The target was a desulfoferrodoxin ferrous iron-binding domain-containing protein: MVTKTKQTIEACTEDIFCGVNMVEDPKQATDLEKKHLPIITAPKKVKKGECFEVTVEVGKLLKHPNEPGHFIQFIELYAGDTYLARMDFTAKTTCPVMKACVSLDHAHGKLRTFERCNLHGTWENDVDIEVIE

The starting binder was a nanobody, numbered here sequentially along its chain: EVQLVESGGGLVQAGGSLRLSCAASGFTISGSWATWYRQAPGKEREWVAAIDPDGTTYYADSVKGRFTISRDNSKNTVYLQMNSLKPEDTAVYYCNVFTLRGGGVTEDYWGQGTQVTVSS

A model of the two together, with the target as the first chain:
Amino acid sequence: MVTKTKQTIEACTEDIFCGVNMVEDPKQATDLEKKHLPIITAPKKVKKGECFEVTVEVGKLLKHPNEPGHFIQFIELYAGDTYLARMDFTAKTTCPVMKACVSLDHAHGKLRTFERCNLHGTWENDVDIEVIE
Amino acid sequence: EVQLVESGGGLVQAGGSLRLSCAASGFTISGSWATWYRQAPGKEREWVAAIDPDGTTYYADSVKGRFTISRDNSKNTVYLQMNSLKPEDTAVYYCNVFTLRGGGVTEDYWGQGTQVTVSS
């Protein structure tokens, strides 16, 4: 296990000022990791300048609580270091799913996401994406 | 070509049982994540139950103890056994299957749904 895996997550859950959590191997994820890992659904390849849909969902693997004392506050989406979109959620009222239509002119290599649980910190994930002509 | 076809829905009296099937073709479910969702008219889609590639199962609190998700890899099919049905379980039930590749999903497969109606 690498340092950014289960051990980092466990240390973070005991510290309200936790850094960003990451799951290196979703196949070996704990229940806590499954509840928090933001899952990006997107095509592997997209045409330059053409709109495509990206979905980011928290709780896709294992449902996350959605109550005033324990919920997902926001999801952010980036292409590499370039900010794309953010959705803020209201406990109980909104489900932690963000859909964005994205158009990319440059290869950034990755789509990146961050989400914030009010109790368990900020969680990140990324996927490769190729921009083709 | 990938297809997911749900079946087994119908009209049932409260307290009764139904078994839903989600048959996959065009890919093998043994390495996939499978989830049942339901949607009642005018309501948001609700996560119901999931089974991971290792066979571990998860349930929404509203169905825990009454519903059982399972898979049969030899038949390439996911099941939802629904017992002690209540009128509140009335909904269109959808099967969702996907494979994680790294931290993401490239293709997310959905069936067209099967209606379950529970009369009081």

The site combined target loops carrying Pro26, Lys27 and Lys60 through Lys63, a helix carrying Asp31 and Lys34, and strands spanning Ile39 to Thr41 and Asn125 to Asp128. The nanobody met it with all three of its binding loops (CDRs) and framework residue Trp47. All structures and binding effects here were computed rather than measured, and may be mistaken.

The first mutant combined L100V and V105H in CDR3. Leu100 had rested against the target's Pro26, Ile39 and Leu61, while Val105 touched Ile39 and Thr41 and made backbone hydrogen bonds to Ile40 and Ala42. The pair was predicted to destabilize the complex severely, and no reliable pose emerged. Either mutation could have disturbed this largely nonpolar patch.

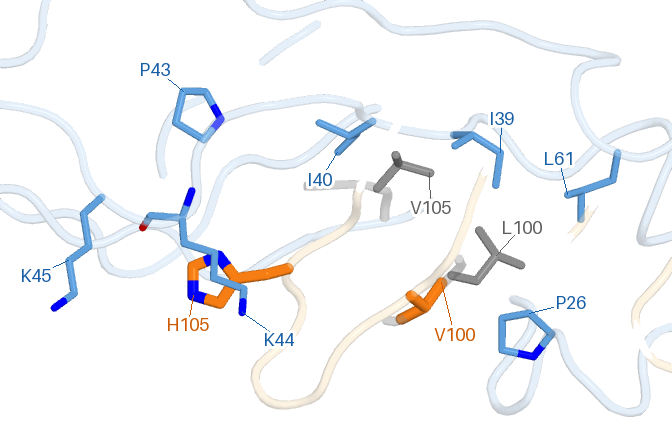
L100V and V105H overlaid on the earlier pose near target Pro26, Ile39 and Leu61, with old side chains gray, new ones orange and target residues blue. These views use one predicted model apiece and draw its polar contacts as dashes; the text counts only contacts that most of the models share.

L100D came with G103L, which replaced a glycine whose backbone hydrogen-bonded to the target's Asn125. This mutant scored far below the starting design and could not be placed confidently. Burying a charge among nonpolar groups is usually costly, though the leucine may also have been responsible.

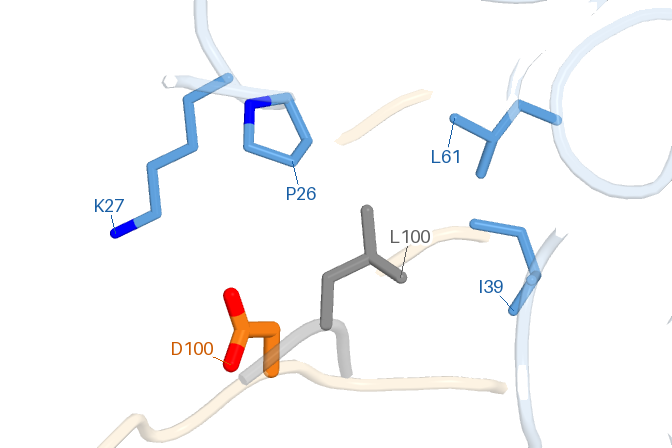
L100D overlaid on the earlier pose near target Pro26, Ile39 and Leu61.

Next, L100V was paired with F98L, removing a ring that lay against the target's Lys60 and Leu61. Affinity was expected to fall sharply. The binding mode became uncertain, perhaps because two smaller side chains left the patch underfilled.

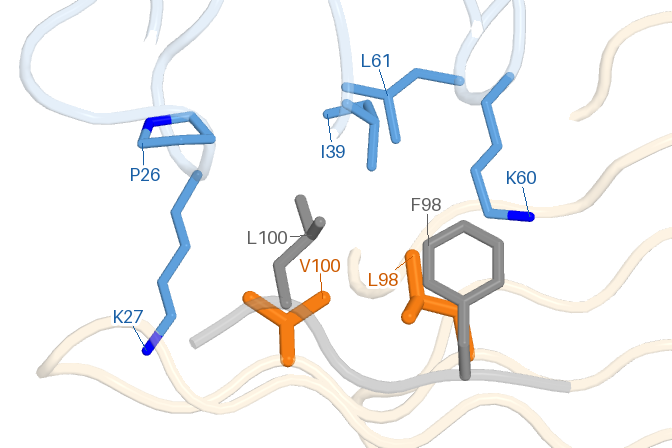
F98L and L100V overlaid on the earlier pose near target Pro26, Ile39, Lys60 and Leu61.

F98Y added a hydroxyl to that same ring, and G104D replaced a glycine that grazed the target's Ile40 and Val127. The mutant scored below the starting design. With no dependable pose, the cost could not be assigned to either polar group.

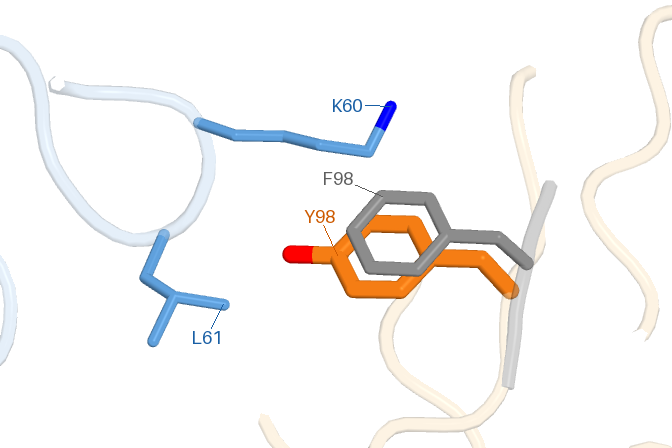
F98Y beside target Lys60 and Leu61.

G104F changed that glycine alone, placing a ring near the target's Ile40 and Val127. It was predicted to destabilize the complex greatly, leaving no convincing pose. The loop may have had little room there, or needed a backbone shape that glycine adopts easily.

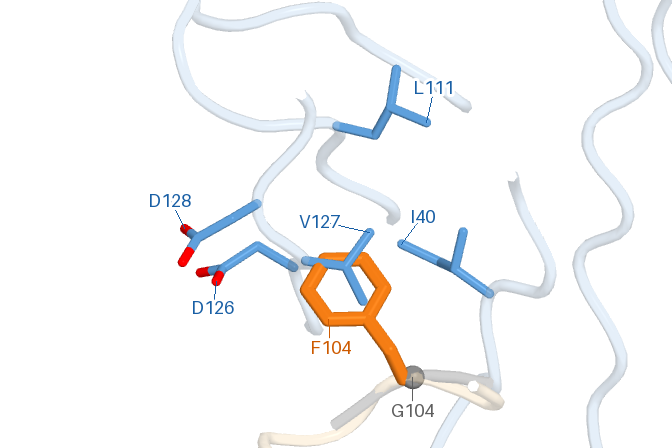
G104F overlaid on the earlier pose near target Ile40, Asp126 and Val127.

G102R put a long, positive side chain on a CDR3 position that had only brushed the target's Pro26. It was expected to reduce affinity steeply. The mutant had no trustworthy pose, and so faint an original contact did not explain the loss.

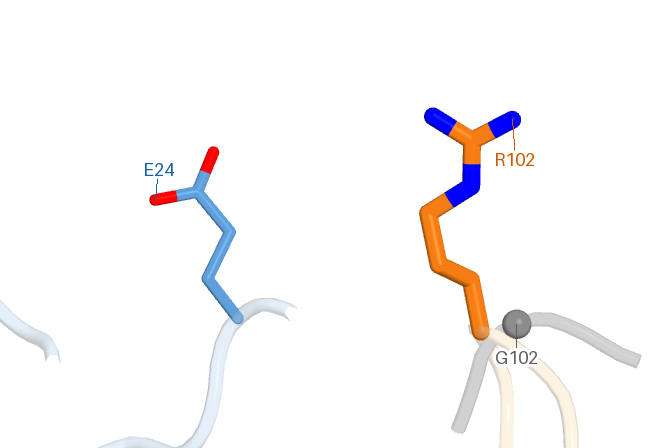
G102R overlaid on the earlier pose near target Glu24.

A50Y and G103W enlarged two small residues, a CDR2 alanine just touching the target's Leu61 and the glycine bonded to Asn125. Together they scored far below the starting design. No clear arrangement emerged, and crowding by either ring was plausible.

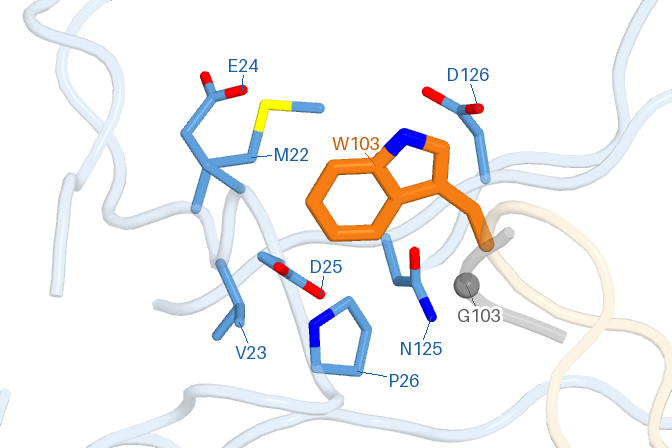
G103W near target Pro26, Asn125 and Asp126.

L100I swapped the leucine on the target's Pro26, Ile39 and Leu61 for its isomer. The complex was predicted to be far less stable, with no settled pose. Isoleucine is similarly nonpolar but branches closer to the backbone, so shape probably mattered here.

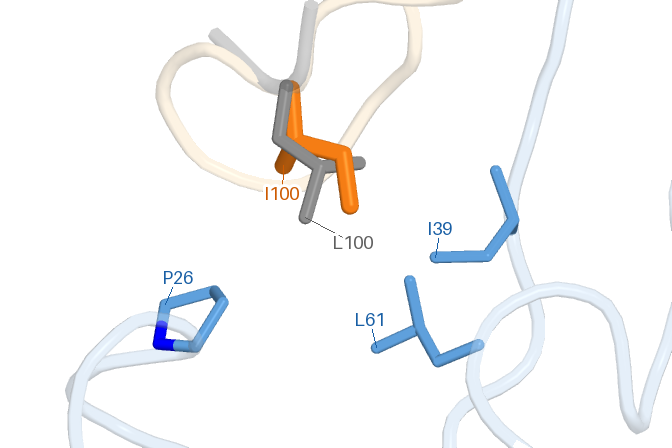
L100I beside target Pro26, Ile39 and Leu61.

T99R altered a residue with no lasting target contact, while V105I lengthened the valine on the target's Ile39 and Thr41. The mutant scored level with the starting design and was not kept. Arg99 found no steady partner. Ile105 preserved the valine's contacts and also reached Lys60, with no net benefit in this pairing.

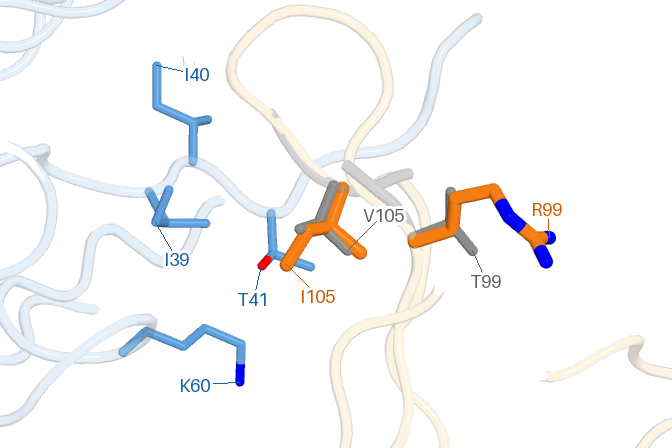
T99R and V105I, with target Ile39, Ile40, Thr41 and Lys60.

W33E replaced the CDR1 tryptophan lying on the target's Lys34 and Leu61, and F98P replaced the ring on Lys60 and Leu61. A large drop in affinity was expected, and the pose was unresolved. Both mutations removed aromatic cover from Leu61, and proline may also have distorted CDR3.

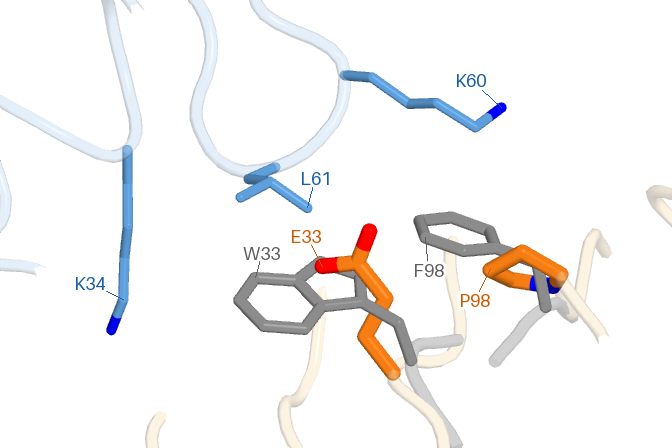
W33E and F98P overlaid on the earlier pose near target Lys34, Lys60 and Leu61.

V105I returned alongside Y58D in CDR2, where tyrosine had hydrogen-bonded to the target's Lys34 and leaned on Leu62. This combination was predicted to stabilize the complex and became the current lead. Asp58 formed a salt bridge with Lys34 and still touched Leu62, although it sat near the like-charged Asp31. Ile105 touched Ile39 and Lys60 and kept the backbone bond to Ile40, while the binder's Trp33 traded Lys34 for Lys27. Because V105I had made no difference alongside T99R, the salt bridge was the likelier source of the gain, but Y58D was never tried alone.

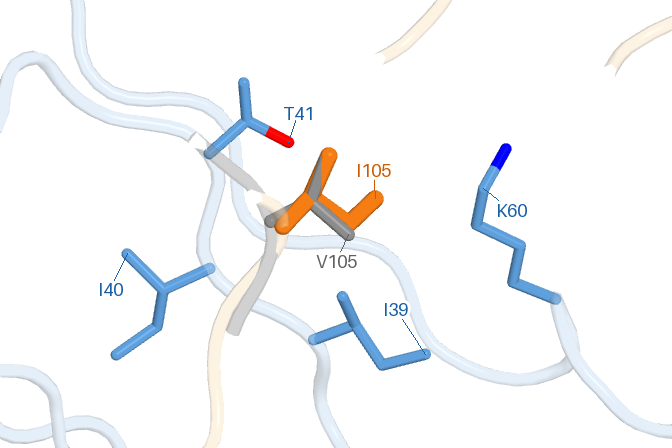
V105I beside target Ile39, Ile40, Thr41 and Lys60.

On this background, G102Y and G104K replaced two glycines that both skimmed the target's Asp126, with Gly104 also near Ile40 and Val127. The mutant scored far below the current lead and had no credible pose. Crowding at position 104 would fit the G104F result, though the tyrosine may have contributed.

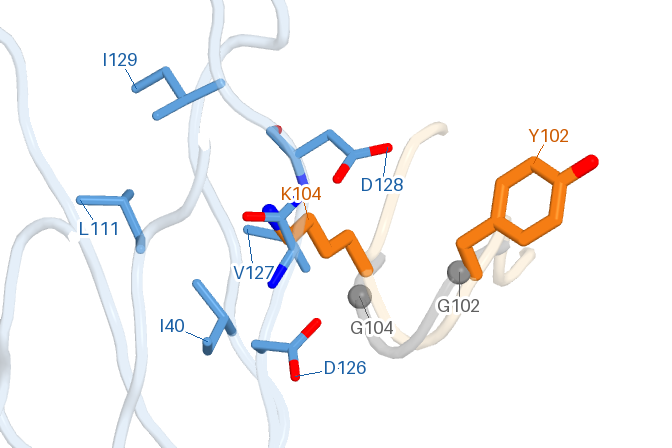
G102Y and G104K overlaid on the earlier pose near target Ile40, Asp126 and Val127.

W33F shrank the ring now lying on the target's Pro26, Lys27 and Leu61, and L100I reshaped the side chain on Pro26 and Ile39. The pair was expected to reduce affinity, and its placement was uncertain. L100I had already been costly alone, so this revealed little about Phe33.

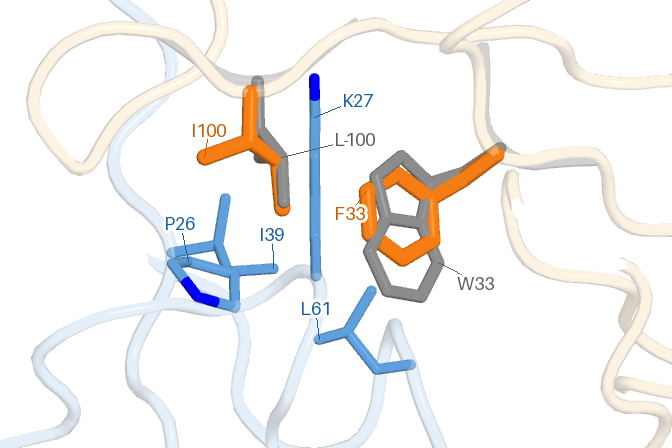
W33F and L100I near target Pro26, Lys27, Ile39 and Leu61.

L100H offered the target's Pro26 and Ile39 a polar ring in place of leucine. It was predicted to destabilize the complex badly. No firm pose was found, and histidine probably suited the patch in neither shape nor polarity.

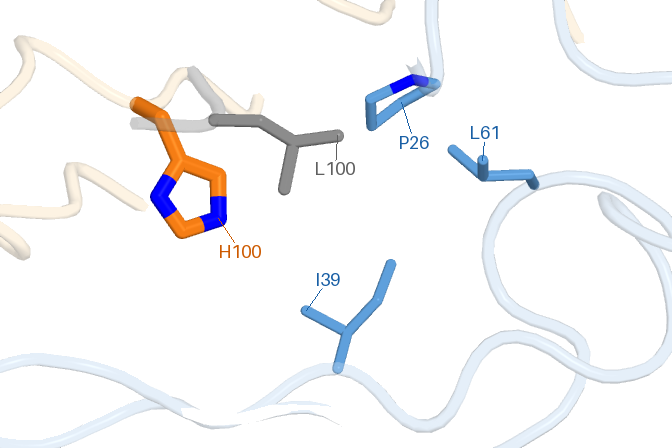
L100H overlaid on the earlier pose near target Pro26, Ile39 and Leu61.

G102E added a negative charge where glycine had lightly touched the target's Asp126. It scored above the current lead and took its place. Glu102 lay close to the target's Asp128, a like-charge pairing that did not explain the gain. Meanwhile, the binder's Ile105 recovered contact with Thr41 and the backbone bond to Ala42, so the glutamate may have helped by reseating the loop.

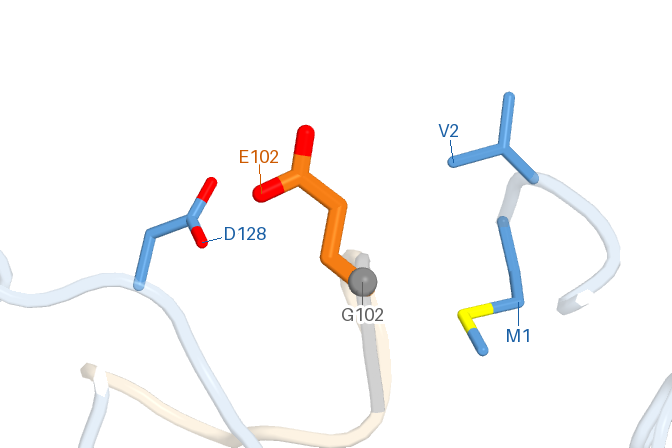
G102E near target Met1, Val2 and Asp128.

D52N and T56I both changed CDR2. Asp52, originally salt-bridged to the target's Lys34, now only grazed Lys27, and Thr56 had slight contact with Lys34. The pair was expected to enhance affinity, and both mutations joined the current lead. Asn52 hydrogen-bonded to the backbone of Lys27, while Ile56 just brushed Lys27 and Lys34. An amide can donate a hydrogen bond where a carboxylate cannot, which may account for the gain, although neither mutation was tested separately.

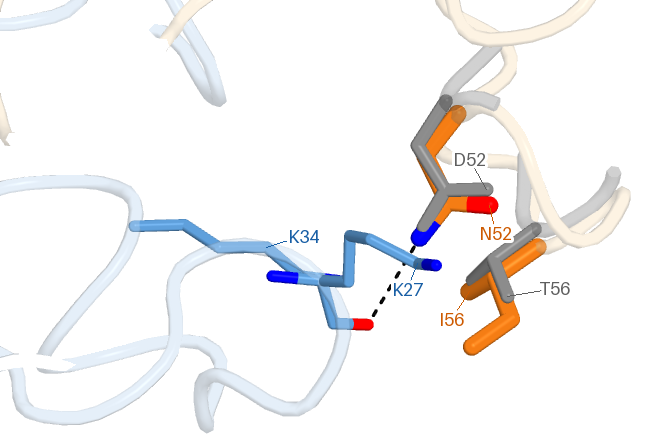
D52N and T56I beside target Lys27 and Lys34.

L100Y put a larger, aromatic side chain where leucine met the target's Pro26 and Ile39. It scored below the current lead and was dropped. Tyr100 kept both contacts, reached Leu37 and hydrogen-bonded to Asn125, so the contacts alone did not explain the decline. Leucine's shape may simply have fitted better.

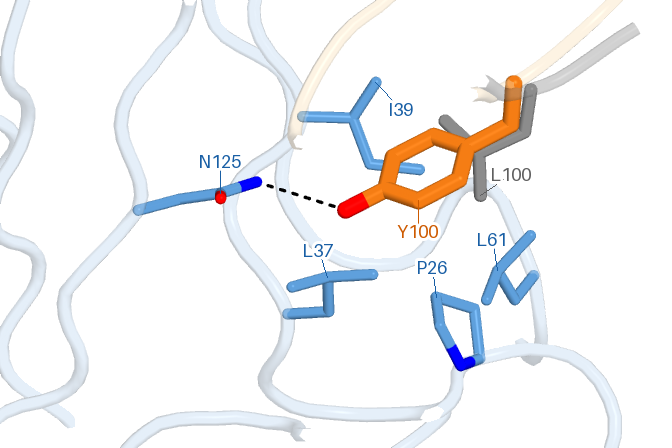
L100Y among target Pro26, Leu37, Ile39, Leu61 and Asn125.

The best design carried D52N, T56I, Y58D, G102E and V105I. It scored far above the start, with moderate confidence in its predicted interface: EVQLVESGGGLVQAGGSLRLSCAASGFTISGSWATWYRQAPGKEREWVAAINPDGITDYADSVKGRFTISRDNSKNTVYLQMNSLKPEDTAVYYCNVFTLREGGITEDYWGQGTQVTVSS

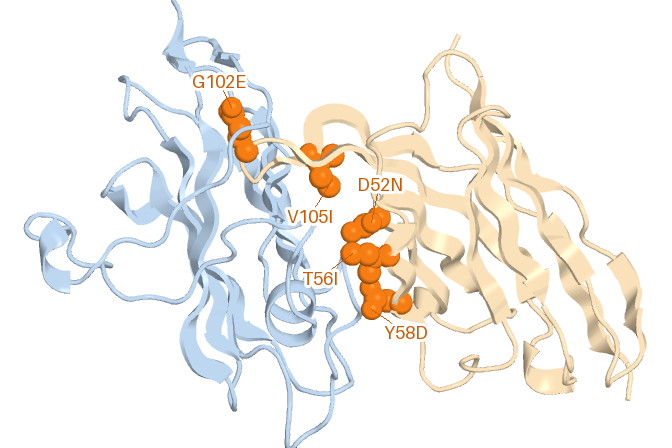
The final complex, with the target pale blue, the binder pale orange and the side chains that differ from the start as orange spheres.

The predictions favored a nonpolar center, with the binder's Trp33, Phe98 and Leu100 covering the target's Pro26, Ile39 and Leu61, and Trp47 lying along Leu61 to Lys63. Leucine outscored every alternative tried at position 100, while the two rings at 33 and 98 were only changed in pairs of mutations. Position 105 suited valine or isoleucine, with its backbone bonded to the target's Ile40.

Around that center, the favored design answered the target's lysines with polar groups: Asp58 for Lys34, Asp54 for Lys27, Asn52 for the Lys27 backbone, and Asn96 and Asp108 for Lys60. In CDR3, the predictions favored glutamate at 102 and glycine at both 103, which bonded to the target's Asn125, and 104. They argued against arginine at 102, bulk at 104 and, less certainly, 103, and any reshaping of Leu100, even one that added contacts.